A protein surface that mixes oily side chains, charged groups and exposed backbone poses a problem of matching: a binder must cover the nonpolar parts while finding partners for any polar groups it takes out of water. The site considered here was such a surface, on an RNA polymerase sigma factor 70 region 4 type 2 domain-containing protein from Bianquea renquensis, and the binder was a nanobody. All structures and binding outcomes were predicted by computation, and none was measured.

Target sequence: MFPVLGKEVIVDNERLTKALLKLPKLYREVLLLYYFLGYRDEAIGRLYGRCRSTINHRRSMALKRLRKEWEKLKHEE

Starting nanobody: QVQLQESGGGLVQPGGSLRLSCSASGSTSNILRMGWYRQALGKQRELVANIFSSGATFYIDSVKGRFTISRDNAKNMVYLQMNSLKPEDTAVYFCNALALSSSPSGVFDQYWGQGTQVTVSS

Predicted starting complex, target first:
């Protein structure tokens, strides 16, 4: 369970949880807001004082980092 | 690819019930989670309920005890039973699926249905 802007987010996957915990907080938050809480990039931008394109880029970089952490954990198992 | 199609929306009086259905077709074996989201006019889209591949469920506080999410794996259907409906439940309801991506360039594939209108009005 992850706190995001005063809300709790349930992920229900052990490897995904571990991978998310390895990300910088702002990267993790953007992914949770987008994929779990259902926010669009524009709405996330309003929360952080950033435009939609900045959030889209941050989300893309966050996914790239998540994939690296996911693959590392997969090999350790 | 996953295609989602919603049905079951409509107009209902306060205290009434509706059952939303979501049909999933295509490559459904990698789905981690399906769920229902809603967007009221002028508001941000919000989570309502999730059902995970494990069978675990999650509900936001405002719908606990009134809404039930369920799944029929044989039919690839997810349902949202909405009881004791209130005017504040009025929104477009979207079915959503989150899958693990098979592409080496991504982690998630996310799919949305077209939305179905639910209107609760006296």
């Amino acid at each position: 369970m992850f706190p995001v802007l005063g809300k709790e987010v349930i992920v229900d996957n052990e490897r995904l949880t571990k991978a998310l915990l390895k990300l910088p907080k702002l990267y993790r938050e953007v992914l949770l807001l987008y994929y779990f809480l259902g926010y669009r990039d524009e709405a996330i931008g309003r929360l952080y004082g950033r435009c939609r394109s900045t959030i889209n880029h941050r989300r893309s970089m966050a996914l790239k980092r998540l994939r690296k952490e996911w693959e590392k954990l997969k090999h350790e198992e | 690819q996953v295609q989602l199609q919603e049905s079951g929306g409509g107009l209902v009086q306060p205290g009434g019930s509706l059952r939303l259905s979501c049909s999933a077709s295509g490559s459904t074996s990698n789905i981690l989670r399906m769920g229902w989201y809603r967007q009221a006019l002028g508001k941000q889209r919000e989570l309502v309920a999730n059902i995970f591949s494990s069978g675990a469920t999650f509900y936001i506080d405002s719908v606990k005890g009134r809404f039930t999410i369920s799944r029929d794996n044989a039919k690839n259907m997810v349902y949202l039973q909405m009881n004791s409906l209130k005017p504040e439940d009025t929104a477009v309801y979207f079915c959503n699926a989150l899958a693990l991506s098979s592409s080496p360039s991504g982690v998630f594939d996310q799919y949305w249905g077209q939305g179905t209108q639910v209107t609760v009005s006296s």

Residues are numbered sequentially along each chain, without an antibody scheme, and every edit was made in the binder.

At the start, the binder's third binding loop, CDR3, lay against the target's helices, with Phe108 among target Leu16, Tyr35, Leu63 and Leu66. CDR2 met the target loop carrying Ile10 and Asp12, and Arg33 of CDR1 hydrogen-bonded to the backbone of target Tyr35. The nanobody's framework joined in too, its Tyr37, Gln39 and Arg45 forming hydrogen bonds along the target stretch from Phe36 to Arg40.

The first candidate, Phe108→Arg in CDR3, ranked far lower than the starting design. The phenyl ring had been surrounded by three target leucines and a tyrosine, whereas the arginine variant could not be placed reliably on the target. The likely reason was the cost of burying a charge among largely nonpolar neighbours. The starting design remained the running best.

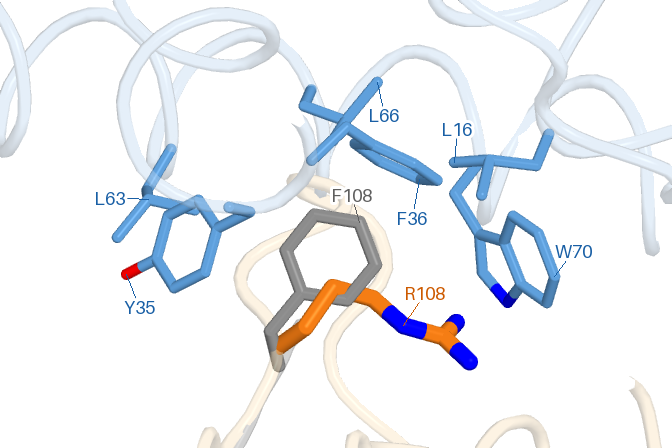
Phe108→Arg laid onto the earlier pose, with the old side chain gray, the new one orange, and target Leu16, Tyr35, Phe36, Leu63, Leu66 and Trp70 blue. In every panel, a dashed line is a polar contact in that particular model; a bond that most other predictions lack is treated as absent in the text.

Ala56→Arg + Gly106→Ser scored above the starting design and became the running best. In CDR2, alanine had only grazed target Asp12, but arginine formed a salt bridge with it and also lay against Ile10. In CDR3, position 106 went from a marginal contact with target Arg67 to a backbone hydrogen bond. Pairing opposite charges was a plausible source of the gain, although either edit could have contributed.

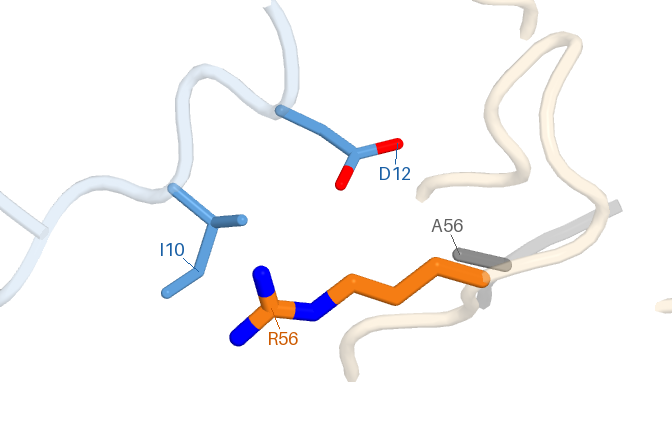
Ala56→Arg beside target Ile10 and Asp12.

With Leu98→Val in CDR3, predicted affinity was far lower than for the running best. Leucine had rested on target Tyr35 and Phe36, while valine, one carbon shorter, scarcely reached Tyr35. Binder Leu47 and Phe52 also lost contacts. Nonpolar character alone seemed insufficient here without the length to reach the rings.

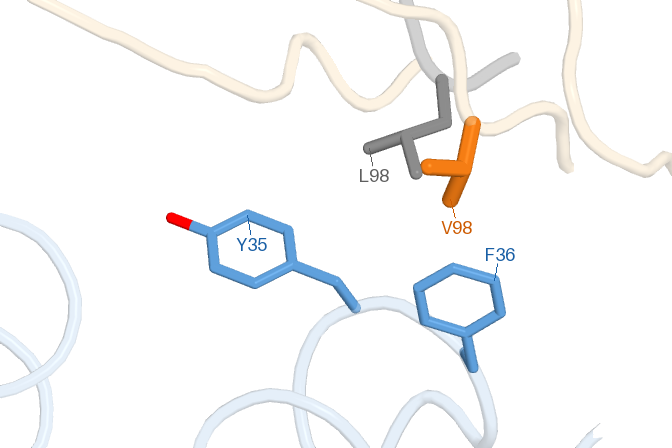
Leu98→Val with target Tyr35 and Phe36.

The candidate Arg56→Gln + Phe58→Ile + Leu98→Val + Leu100→Ser ranked far lower as well. CDR2 gave up the salt bridge to target Asp12 and most of the packing that positions 56 and 58 had offered Ile10, while the shortened CDR3 side chains drew back from target Tyr35, Phe36 and Trp70. The pose shifted and framework hydrogen bonds broke. Since Val98 had been damaging alone, the cost of the other edits remained unknown.

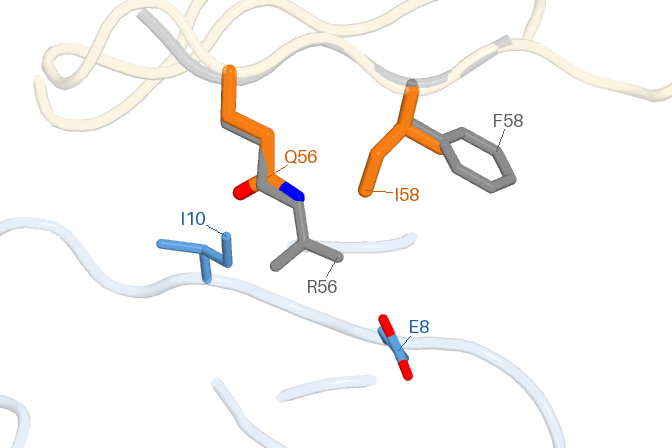
Arg56→Gln + Phe58→Ile near target Glu8 and Ile10, with the old binder laid onto the new pose.

Phe52→Ile, in CDR2, made a far poorer predicted binder. The ring had spanned target Ile10, Val11 and Asp12, and isoleucine kept only Ile10. Some new contacts formed elsewhere, but framework Tyr37 and Gln39 lost their hydrogen bonds to the target, suggesting that the fit at position 52 helped to seat the whole nanobody.

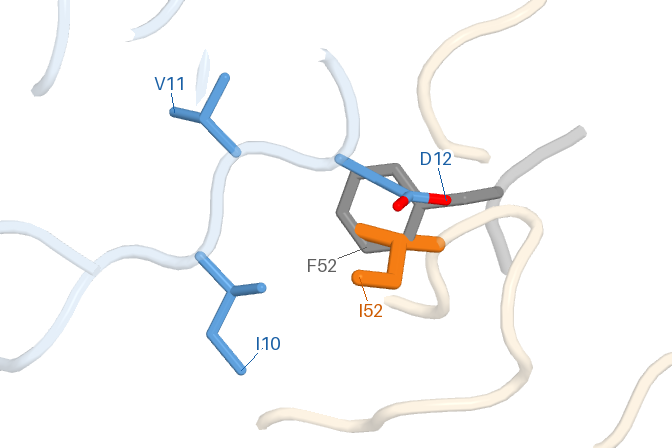
Phe52→Ile alongside target Ile10, Val11 and Asp12.

Phe52→Trp + Ser54→Asp scored far below the running best. Tryptophan reached target Val9, Ile10, Phe36 and Leu37 and hydrogen-bonded to the Ile10 backbone, yet the same framework hydrogen bonds disappeared. At position 54, a hydrogen bond to target Asp12 gave way to an acidic side chain that might repel it. Either edit could have been responsible, and a well-connected new residue did not guarantee a better interface overall.

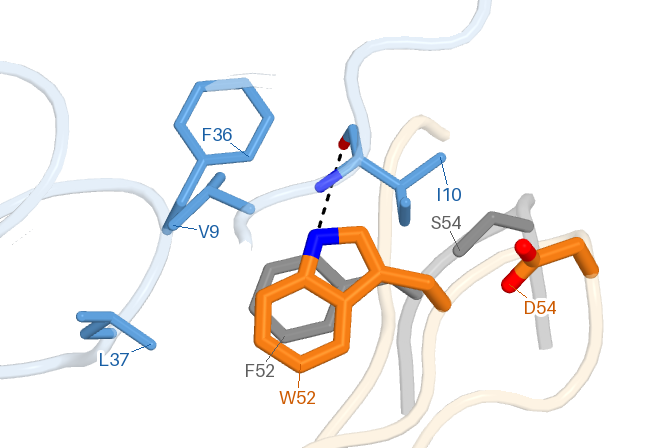
Phe52→Trp + Ser54→Asp with target Val9, Ile10, Phe36 and Leu37, the old binder laid onto the new pose.

For Leu32→Arg + Ser54→Ala + Leu98→Pro + Ser103→Gly, predicted affinity was far lower. The original residues, spread over all three loops, had touched target Asn13, Asp12, the Tyr35 and Phe36 pair, and Arg67, respectively. No dependable pose emerged to show what replaced those contacts. Removing the hydroxyl at 54 and constraining the backbone at 98 were both reasonable suspects.

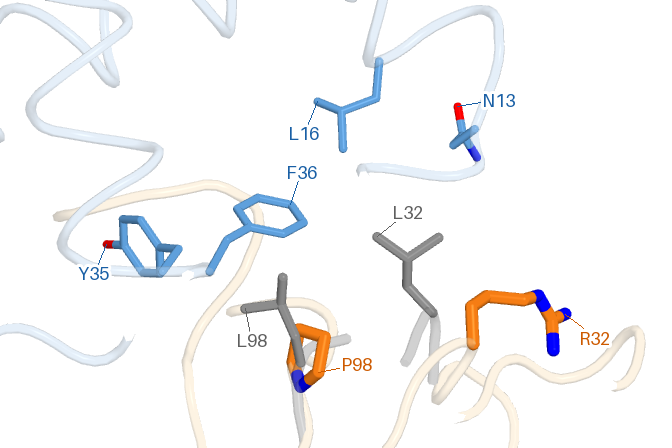
Leu32→Arg + Leu98→Pro laid onto the earlier pose, near target Asn13, Leu16, Tyr35 and Phe36.

Val107→Glu + Phe108→Met ranked about level with the running best and was not carried forward. Methionine retained target Tyr35 but lost the three leucines. Glutamate kept valine's contacts with target Leu66 and Arg67 and added packing and a hydrogen bond to Trp70, though it approached the like charge of Glu71. Gains and losses within CDR3 may have cancelled.

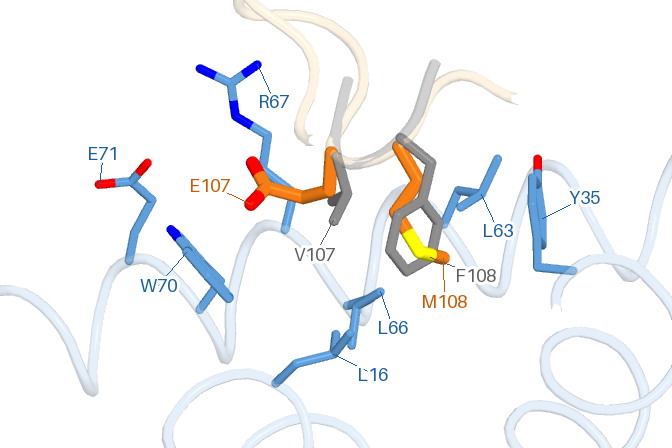
Val107→Glu + Phe108→Met among target Leu16, Tyr35, Leu63, Leu66, Arg67, Trp70 and Glu71.

Phe108→Trp gave a better predicted binder, which became the running best. The indole kept all of phenylalanine's partners and added target Phe36. Binder Arg33 also gained contact with that ring, and binder Val107 with target Trp70. Because the edit stood alone, the improvement belonged to it, probably through fuller occupation of the nonpolar pocket.

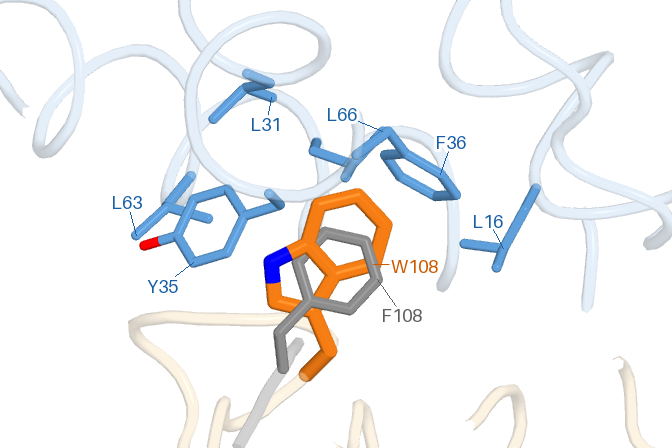
Phe108→Trp among target Leu16, Leu31, Tyr35, Phe36, Leu63 and Leu66.

Against this new running best, Leu32→Ile + Arg56→Asn + Pro104→Ser + Gln110→Asp ranked far lower. Isoleucine found target Phe36, and position 104 stayed peripheral. However, asparagine could not keep the salt bridge to target Asp12, and aspartate nearly lost glutamine's contact with target Tyr35. Those losses offered the likeliest explanation, though neither was tested separately.

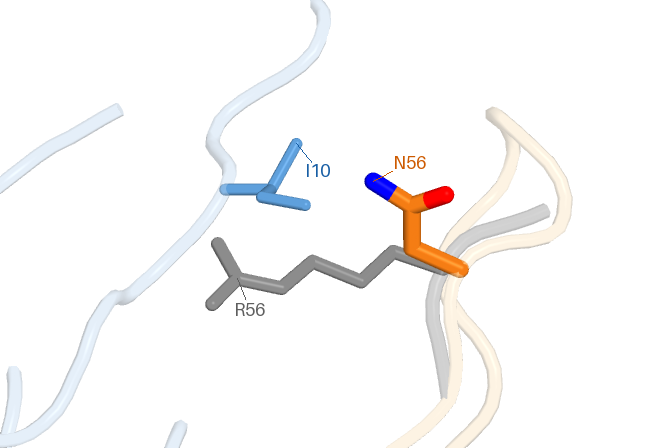
Arg56→Asn beside target Ile10, with the old binder laid onto the new pose.

Phe58→Leu, in CDR2, left predicted affinity about the same, and the running best kept its phenylalanine. Both side chains lay against target Ile10. This contact apparently did not require an aromatic ring, although isoleucine had failed to maintain it in the earlier candidate with a shifted pose.

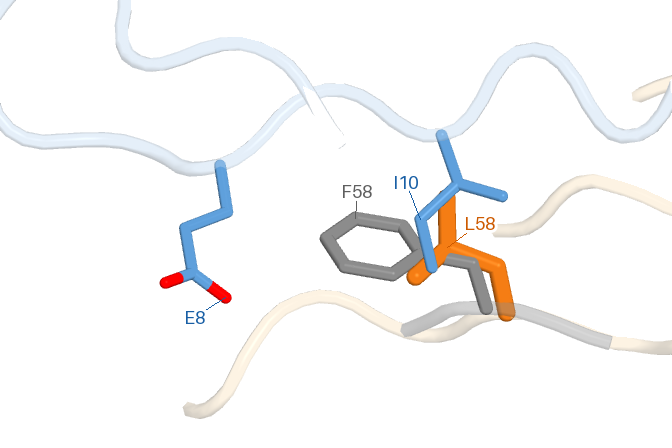
Phe58→Leu near target Glu8 and Ile10.

The CDR3 pair Ser105→Tyr + Gln110→Phe scored about even with the running best and was set aside. Phenylalanine extended the contact at 110 from target Tyr35 to Tyr34 as well. Tyrosine, however, surrendered serine's contact with target Lys64 and only brushed Arg67, and binder Arg33 and Tyr37 each lost some packing. The result was consistent with an even trade.

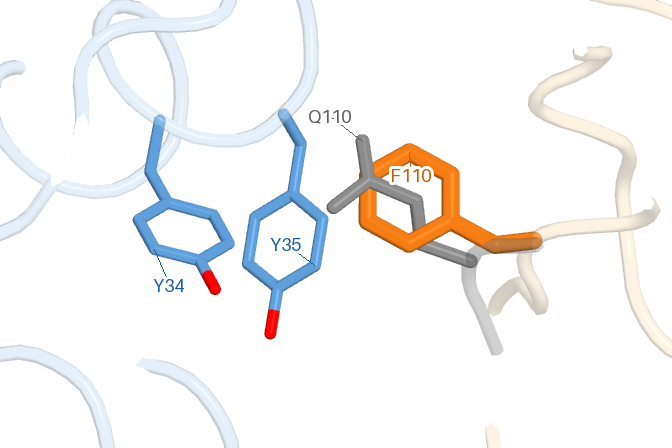
Gln110→Phe with target Tyr34 and Tyr35.

Arg33→Ile + Ser103→Glu was a far poorer predicted binder. In CDR1, isoleucine still touched target Phe36 but could not reproduce arginine's hydrogen bond to the Tyr35 backbone. In CDR3, glutamate lost the backbone hydrogen bond to target Arg67 and formed no lasting salt bridge in its place. The loss of these polar links probably mattered, in unknown proportions.

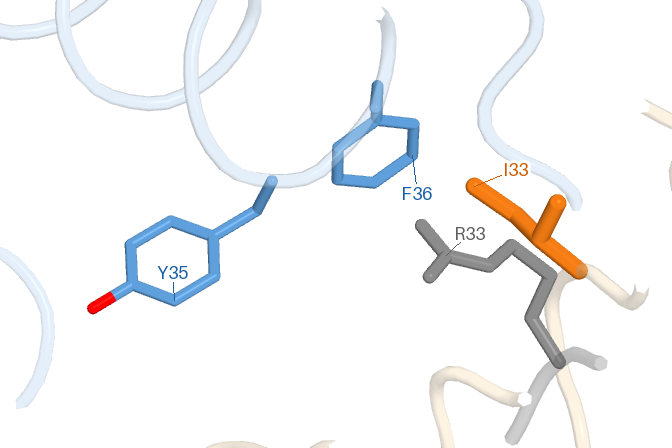
Arg33→Ile beside target Tyr35 and Phe36.

The candidate Asn50→Asp + Ser106→Tyr ranked far lower than the running best. Tyrosine preserved serine's packing against target Leu63 and its backbone hydrogen bond to Arg67. Position 50 in CDR2 lost only a faint contact with target Phe36, from which binder Arg33 also withdrew. These modest changes did not explain so large a drop.

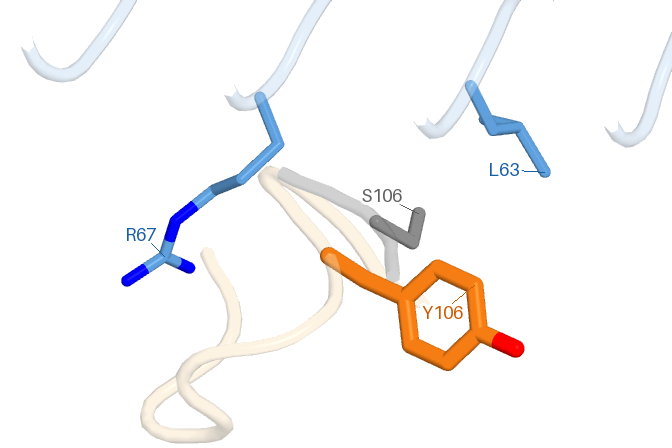
Ser106→Tyr with target Leu63 and Arg67.

Thr28→Val + Ser103→Gly + Ser105→Tyr + Gln110→Met ranked higher, and all four edits entered the running best. Methionine lay across target Tyr34 and Tyr35, where glutamine had engaged only Tyr35. Glycine kept the hydrogen bond to target Arg67, which needed only backbone. Binder Tyr105 traded packing on target Lys64 for glancing contacts, and position 28 in CDR1 stayed off the interface. A flexible, sulfur-containing chain suits aromatic surfaces, making Met110 a plausible contributor, but this candidate did not isolate it.

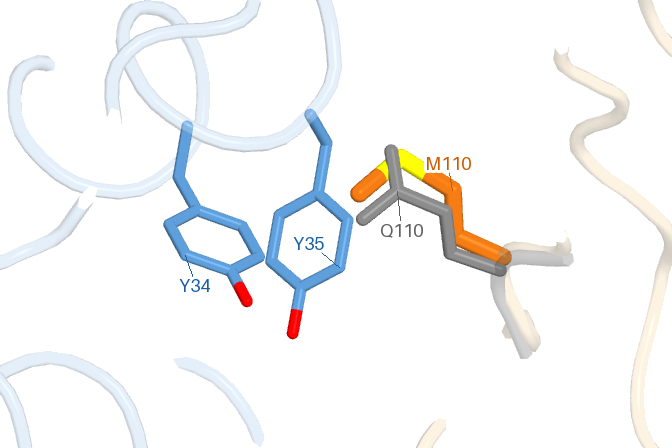
Gln110→Met alongside target Tyr34 and Tyr35.

Predicted affinity was far lower after Ser54→Tyr + Leu100→Trp. Tryptophan kept leucine's contact with target Trp70 and added Asn13, but tyrosine lost the hydrogen bond to target Asp12 and found no other partner. A backbone hydrogen bond between framework Leu47 and target Leu37 also vanished. Extra bulk at either position may have disturbed the fit.

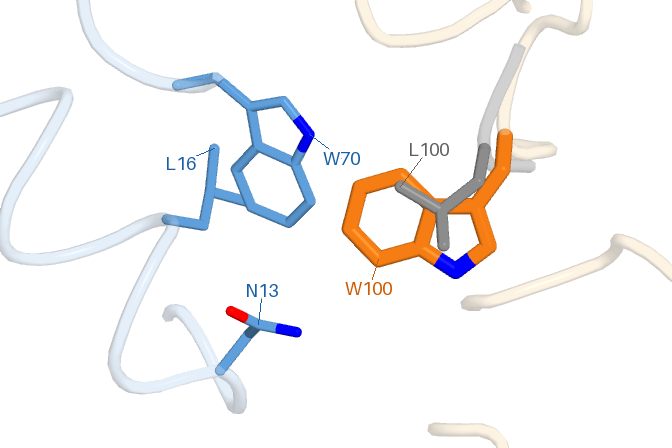
Leu100→Trp near target Asn13, Leu16 and Trp70.

The single edit Met110→Phe scored below the running best. Both residues covered target Tyr34 and Tyr35, so the contacts alone did not distinguish them. Methionine was nevertheless the preferred of the two, perhaps because it could adapt to the tyrosines more closely than a rigid ring could.

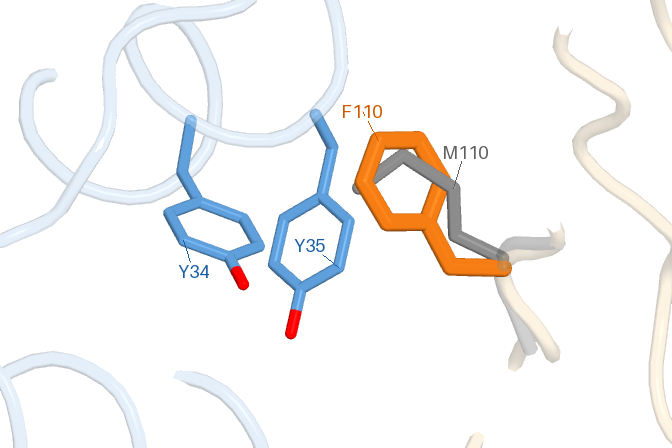
Met110→Phe beside target Tyr34 and Tyr35.

Arg33→Lys + Phe52→Asn + Ser54→Lys + Trp108→Ile ranked far lower. Lys33 kept the positive charge but lost the hydrogen bond to the target Tyr35 backbone. Asn52 hydrogen-bonded to target Asp12 while abandoning Ile10 and Val11, and Lys54 made no lasting contact. Ile108 reached only target Leu16 and Tyr35, and framework Tyr37 lost its hold on target Phe36 and Leu37. With so much changed, no single edit could take the blame.

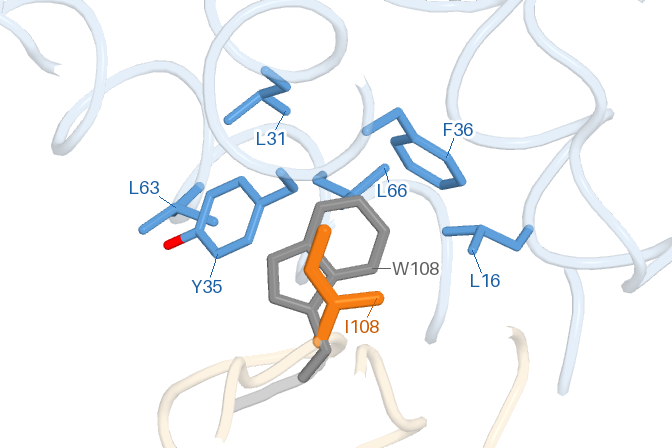
Trp108→Ile among target Leu16, Leu31, Tyr35, Phe36, Leu63 and Leu66.

The best design overall therefore carried Thr28→Val + Ala56→Arg + Ser103→Gly + Ser105→Tyr + Gly106→Ser + Phe108→Trp + Gln110→Met. It ranked far higher than the starting design, and its interface was predicted with confidence.

Final nanobody: QVQLQESGGGLVQPGGSLRLSCSASGSVSNILRMGWYRQALGKQRELVANIFSSGRTFYIDSVKGRFTISRDNAKNMVYLQMNSLKPEDTAVYFCNALALSSGPYSVWDMYWGQGTQVTVSS

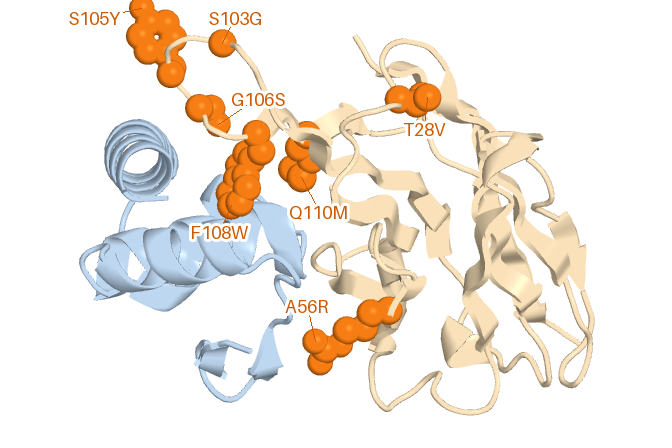
The final complex, with the target pale blue, the binder pale orange and the side chains that differ from the start shown as orange spheres.

Against this target, the predictions favored a CDR3 that presented nonpolar side chains to the helices. Tryptophan did best at binder position 108, in the pocket formed by target Leu16, Tyr35, Phe36, Leu63 and Leu66. Leucine at 98 had the reach for target Tyr35 and Phe36, and methionine at 110 covered target Tyr34 and Tyr35. Binder Leu100 and Val107 lay against target Trp70, while the loop's backbone at 103 and 104 held target Arg67.

Along the target's Ile10 to Asp12 loop, the favored binder had phenylalanine at 52, a small hydrogen-bonding serine at 54, arginine at 56 to pair with the aspartate, and phenylalanine or leucine at 58. It also kept the hydrogen bonds made by its Arg33 and its framework Tyr37, Gln39, Arg45 and Leu47. The evidence for positions 33, 54 and 56 came only from combined edits and was correspondingly less certain.

The predictions disfavored arginine at 108, valine at 98 and isoleucine at 52, along with combinations that removed the existing polar links to target Asp12 or the Tyr35 backbone. They favored added contact where the rest of the interface, including the framework, stayed in place.